# Substitutions in a nanobody against acyl carrier protein

The target was an acyl carrier protein from Hyphomicrobiales, possibly one domain of it.

Target sequence: MTESPDPERTIAKIIGEQLGHDPEKITTQTTLDSLGVNSLELVEIIMTIEEEYDIAIDIDTVSAADSIKTVGDLLELGKSMGIGTQ

Starting nanobody: EVQLQASGGGLVQAGGSLRLSCAASGRNFRIILSAWFRQAPGKEREFVTAIYWRTGRTSYTDSVKGRFTISRDNAKNTVYLEMNSLKPEDTAVYYCATSADVYDEDTDEWVGNDYWGQGTQVTVSS

In silico complex, binder last:
């Protein structure tokens, strides 16, 4: 088995498994709209990322959704909250 | 299939308290996350709080931090929202929502889905 510290792949796996999409087809340019993410699913994705990395993500910022449109946007938000500084 | 039944709403004076409950029922399901959303008249539905069932990790929107507490009872498949120091701005219909896996006996697989309760009115008078 392989441990992967790559946050992009880990987040893609979280999203894919949660929404029923193939993680290998999810890239930083994949839009949340194209994945059909609703507000509950977004909260679940965020909290799963928080659990995976033991970080706090500002759900109010994500729920506003005006600056978070792609998987890449989620990744950058997570990095600003501590992903990848361990 | 999972059904959610929310209860506990009502009319309360500002500064008062209410406790909402949301019970999940069904066959062969596991709750992953439960959340409360609310919708005030003329506004879009907004996130209030959530709890991740495996670990108990919680999240709260800023406007309710320190006043609201989410909790769960694993044995009863029930999530609670304890609301204290209520303000007129908290007036809304409160919806519980649950992300859960349901076991499909025909395919021998767990299938994830989202479930929503009917909502319960909370009115806070000034």

Numbering is sequential along each chain, not by an antibody scheme. All structures and effects described here are computed predictions, untested by experiment.

The starting nanobody lay along an acidic target helix. Its L33, F37, F47, A50, S59 and A97 covered a nonpolar strip formed by target L40, V43, M47 and I59. Around the strip, binder R54 and R57 formed salt bridges with target E51, S99 hydrogen-bonded to target E44, and T61 to target D60. Each round was made from, and compared with, the parent, meaning the leading design at that point.

## Round 1: A50S

A50S, in CDR2, was predicted to weaken binding. Alanine had rested against target M47, whereas serine only grazed V43, M47 and I59, and binder S59 also lost its hold on M47. A hydroxyl probably suited this nonpolar patch poorly.

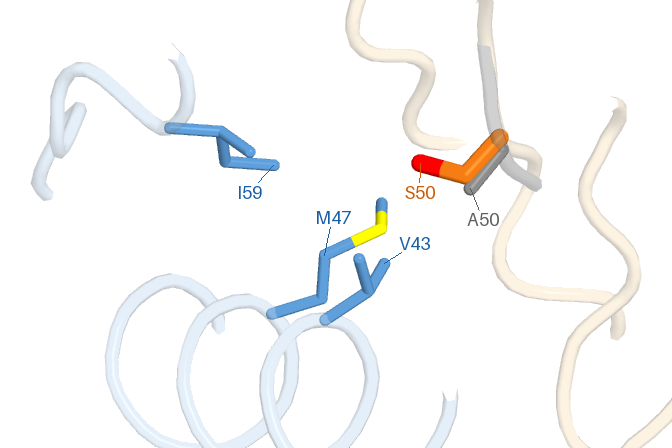
A50S near target V43, M47 and I59, with the old side chain gray, the new one orange and target residues blue. The close-ups each come from a single predicted structure, whose polar contacts are dashed; the description keeps to bonds found in a majority of the models.

## Round 2: I32Y

With I32Y in CDR1, predicted affinity fell. Isoleucine had only brushed target E44, and tyrosine found no consistent partner. So small a change in contacts does not explain the decline.

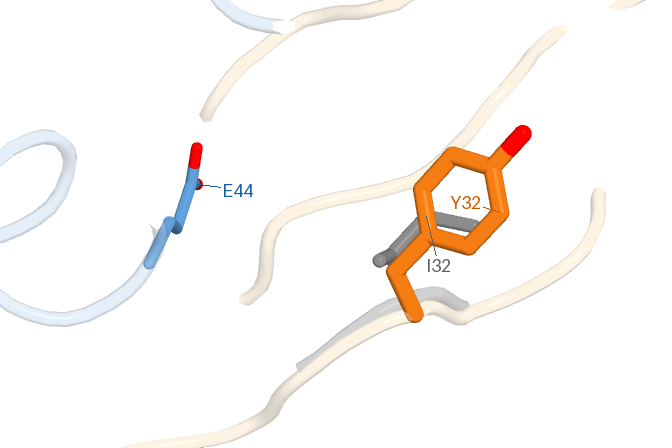
I32Y beside target E44.

## Round 3: Y52N/R57Y

The CDR2 pair Y52N/R57Y was expected to reduce affinity. N52 hydrogen-bonded to target E51, which tyrosine had scarcely reached. Y57 lay against target M47, E50 and E51 and hydrogen-bonded to E50, but lacked arginine's salt bridges to E51 and D54. Binder D62 also lost its backbone hydrogen bond to target D60. Losing the charge pairs may have mattered, though the substitutions were not separated here.

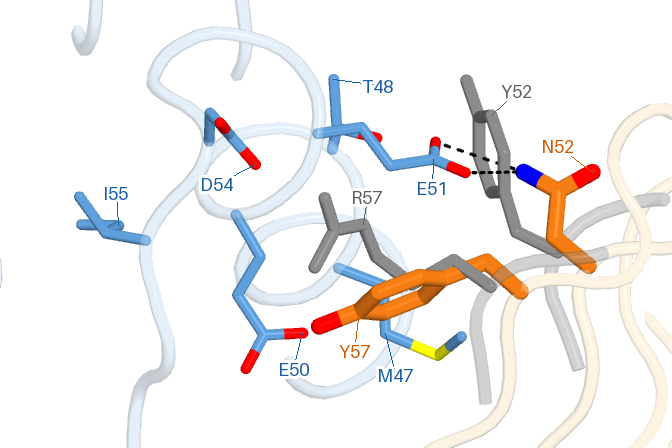
Y52N/R57Y with target M47, E50, E51 and D54.

## Round 4: D114L

Predicted affinity dropped with D114L in CDR3. Aspartate had hydrogen-bonded to target N38 and touched L40, while sitting near the similarly charged E41 and E44. Leucine removed that charge and contacted L40 and E41, and binder W116 reached L40. This polar edge of the site may need a side chain that can hydrogen-bond.

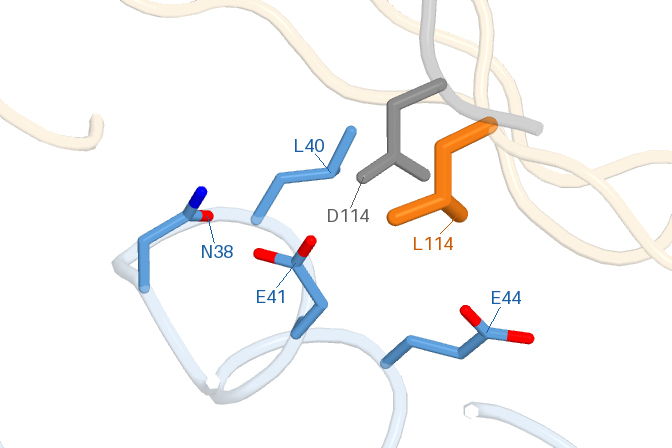
D114L with target N38, L40, E41 and E44.

## Round 5: S59Y

S59Y, in CDR2, was predicted to weaken binding sharply. Serine had sat against target M47, but the tyrosine variant could not be placed reliably on the target. The ring was probably too large for the space.

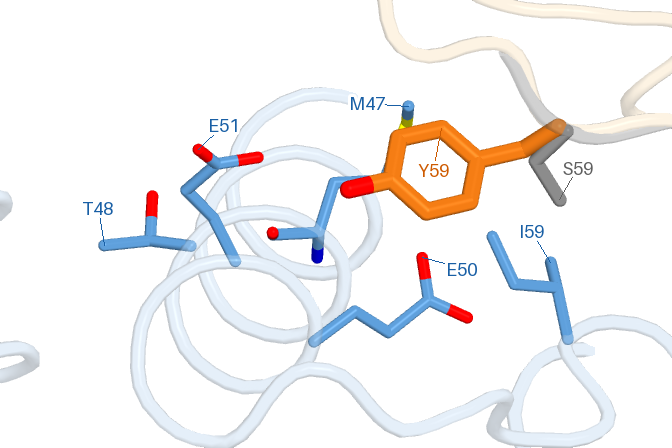
S59Y laid onto the parent's pose, near target M47, E50 and I59.

## Round 6: Y52E/D114T

Y52E/D114T, spanning CDR2 and CDR3, left predicted affinity about level. E52 leaned on target M47 but brought a negative charge near E51. T114 kept the contacts with target N38 and L40 without aspartate's charge. Binder R57 gained a salt bridge to target E50, while T55 lost its hydrogen bond to E51 and nonpolar contacts shifted. Gains and losses may have cancelled, and the starting design remained the parent.

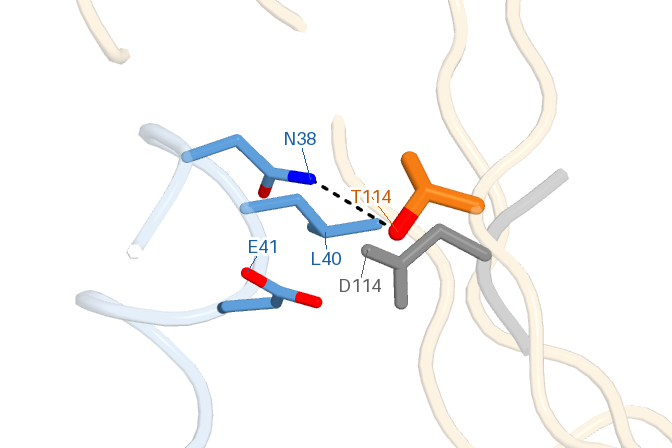
D114T with target N38, L40 and E41.

## Round 7: L33K

In CDR1, L33K was expected to reduce affinity greatly. Leucine had nestled against target V43, E44 and M47, and with lysine no dependable binding arrangement emerged. Despite the nearby E44, a charge was probably costly on the nonpolar strip.

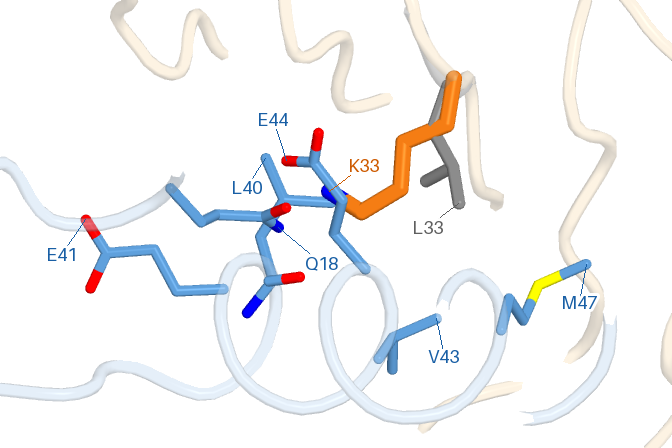
L33K laid onto the parent's pose, near target V43, E44 and M47.

## Round 8: S99T

In CDR3, S99T was predicted to strengthen binding. Threonine kept serine's hydrogen bond to target E44 and added close contact with L40 and E44. Binder W116 also settled against L40 and D114 no longer sat close to E44, although A50 lost its packing with M47. The extra methyl group probably filled space while preserving the hydroxyl's role. This design became the parent.

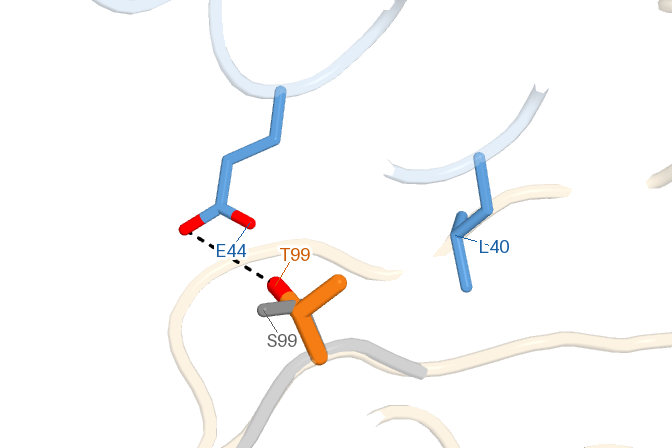
S99T with target L40 and E44.

## Round 9: L33H/T58I

Predicted affinity fell steeply with L33H/T58I, in CDR1 and CDR2. L33 had contacted target V43, E44 and M47, while T58 had hardly touched M47. The variant's placement was too uncertain to assign contacts. A polar ring at 33 is a plausible cause, given round 7, but T58I cannot be excluded.

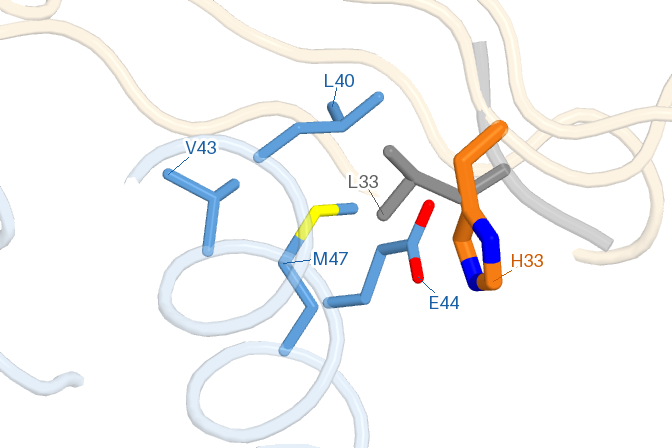
L33H with target L40, V43, E44 and M47.

## Round 10: R57Y

R57Y on its own was predicted to weaken binding severely. Tyrosine lay against target M47 and E50 and hydrogen-bonded to E50, but arginine's salt bridges to E51 and D54 disappeared, as did binder T55's packing against E51. In this parent, the neutral ring apparently could not replace those charge pairs.

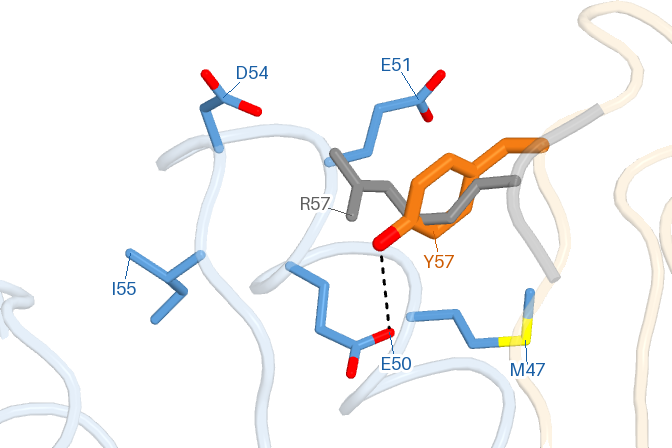
R57Y with target M47, E50, E51 and D54.

## Round 11: I32R

Predicted affinity rose with I32R in CDR1. In this parent isoleucine rested against target E44. Arginine kept that contact and added a salt bridge, while binder R57 gained packing against target E51. A long, positive side chain seemed to suit this acidic rim as tyrosine had not. I32R joined S99T in the parent.

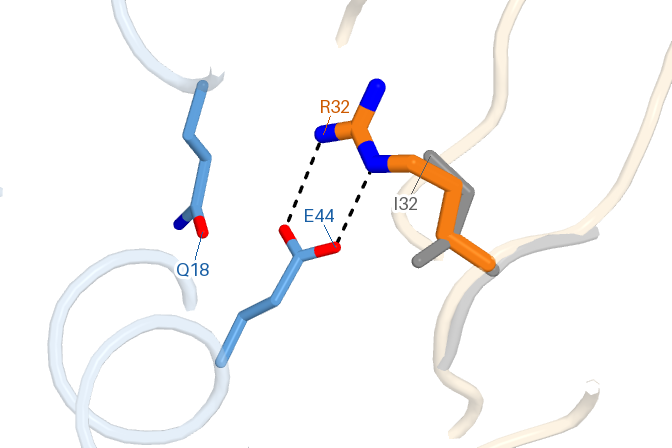
I32R with target Q18 and E44.

## Round 12: A35V

A35V, in CDR1, was expected to reduce affinity. Alanine had just reached target L40, while valine pressed against L40 and V43. The added contact does not explain the loss, though the branched side chain may have crowded the interface.

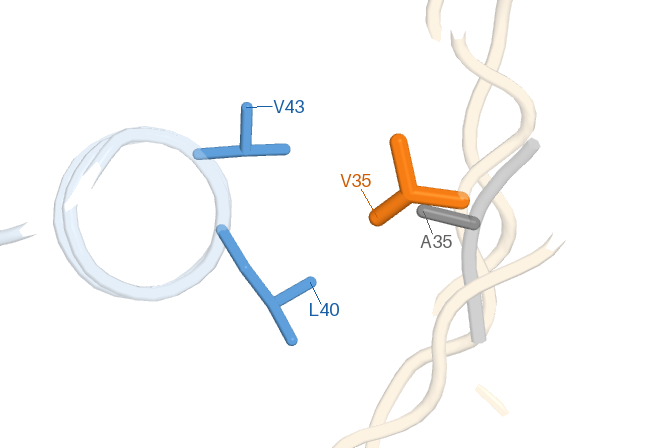
A35V with target L40 and V43.

## Round 13: L33K

L33K, now on the parent carrying R32 and T99, lowered predicted affinity drastically. Leucine had again contacted target V43, E44 and M47, and the lysine variant again lacked a credible placement. The result reinforced the inference that this position needs a nonpolar side chain.

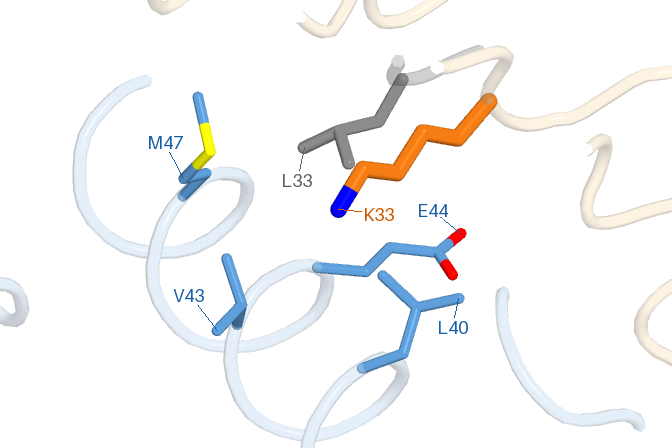
L33K with target L40, V43, E44 and M47.

## Round 14: R57K

The conservative CDR2 substitution R57K was predicted to weaken binding. Lysine still touched target E50, but lost the packing against E51 and the salt bridges to E51 and D54. Positive charge alone was apparently insufficient, perhaps because arginine's longer reach and broader charged group were needed to span those residues.

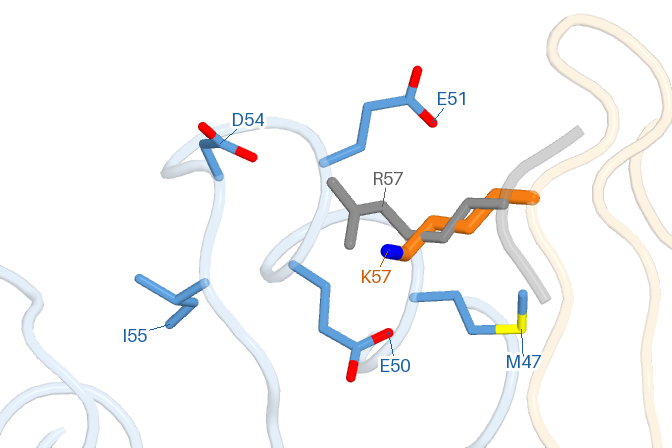
R57K with target E50, E51 and D54.

## Round 15: Y52K/D114S

Together, Y52K in CDR2 and D114S in CDR3 were expected to enhance affinity. Tyrosine had lain against target T48 and E51. Lysine stretched along M47 and E51, hydrogen-bonded to T48 and formed a salt bridge with E51. S114 gave up aspartate's contacts with target N38 and L40, but hydrogen-bonded to E41 where negative charges had faced each other.

Binder R57 exchanged its salt bridges to target E51 and D54 for one to E50. R32 gained a hydrogen bond to the backbone of target Q18, and L33 lost contact with M47. Better charge matching probably helped, but neither substitution was tried alone. Both were carried forward.

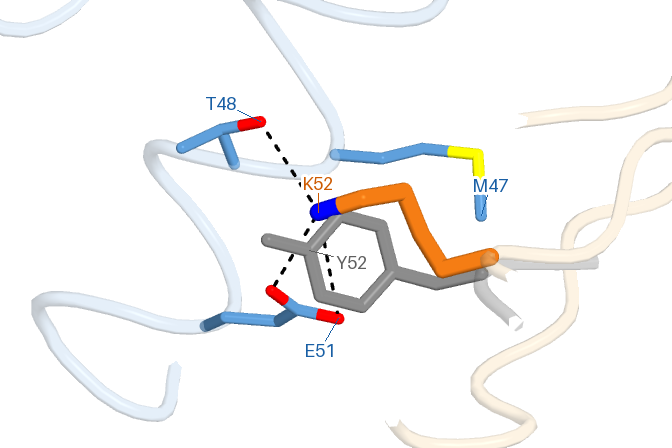
Y52K with target M47, T48 and E51.

## Round 16: R57H

R57H made little difference to predicted affinity. Histidine kept the packing against target E50 and E51 and added M47, which binder L33 also regained. A hydrogen bond to E50 replaced arginine's salt bridge there, and the bond to the target's I55 backbone was lost. With K52 now pairing with E51, arginine may have mattered less than before. The parent kept R57.

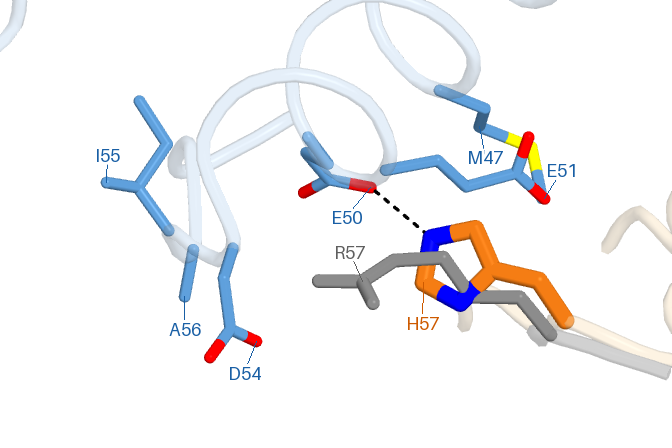
R57H with target M47, E50, E51 and I55.

## Round 17: A50G/S59T

Predicted affinity was essentially unchanged by the CDR2 pair A50G/S59T. Glycine, like alanine in this parent, only skimmed target M47. Threonine maintained serine's contact with M47, and binder L33 gained contact with V43. These small side chains seemed tolerated together, but were not adopted.

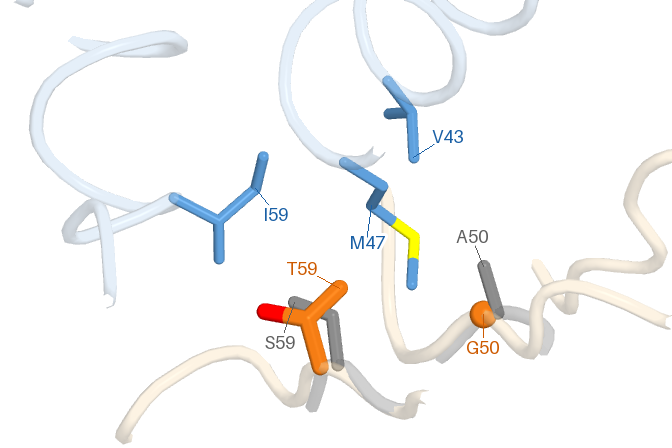
A50G/S59T with target V43, M47 and I59.

## The final design

The best design was that of round 15, carrying I32R/Y52K/S99T/D114S. Its interface was modelled with confidence, and it was predicted to bind much more strongly than the starting nanobody.

Final sequence: EVQLQASGGGLVQAGGSLRLSCAASGRNFRIRLSAWFRQAPGKEREFVTAIKWRTGRTSYTDSVKGRFTISRDNAKNTVYLEMNSLKPEDTAVYYCATTADVYDEDTDEWVGNSYWGQGTQVTVSS

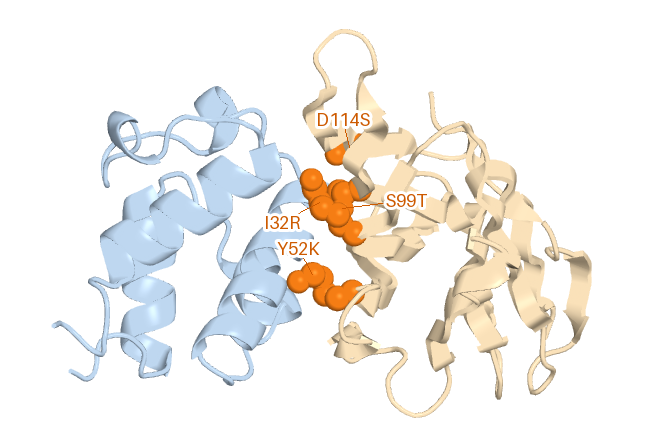
The final complex, with the target pale blue, the binder pale orange and side chains that differ from the start as orange spheres.

## What this target wants from a binder

The predictions favor close, uncrowded cover of the target's nonpolar strip. Binder F37, A97, T99 and W116 surrounded target L40, F47 covered V43 and I59, and S59 met M47. Threonine suited position 99, apparently because it both touched L40 and hydrogen-bonded to E44. Leucine was favored at 33, and small side chains at 35, 50 and 59.

Along the acidic rim, the predictions favor positive or hydrogen-bonding side chains within reach of a carboxylate. Binder R32 paired with target E44, K52 with E51 and R57 with E50, while S114 hydrogen-bonded to E41. The support for K52 and S114 applies only to the pair, and histidine served about as well at 57 once they were present. Binder T55 and T61 kept hydrogen bonds to target E51 and D60, but were never varied.

The predictions argue against lysine, and possibly histidine, at 33, as well as tyrosine at 32, 57 or 59. Valine at 35, serine at 50, lysine at 57 and leucine at 114 were also disfavored. Extra contact or positive charge did not by itself raise predicted affinity, which appeared to depend on where each was placed.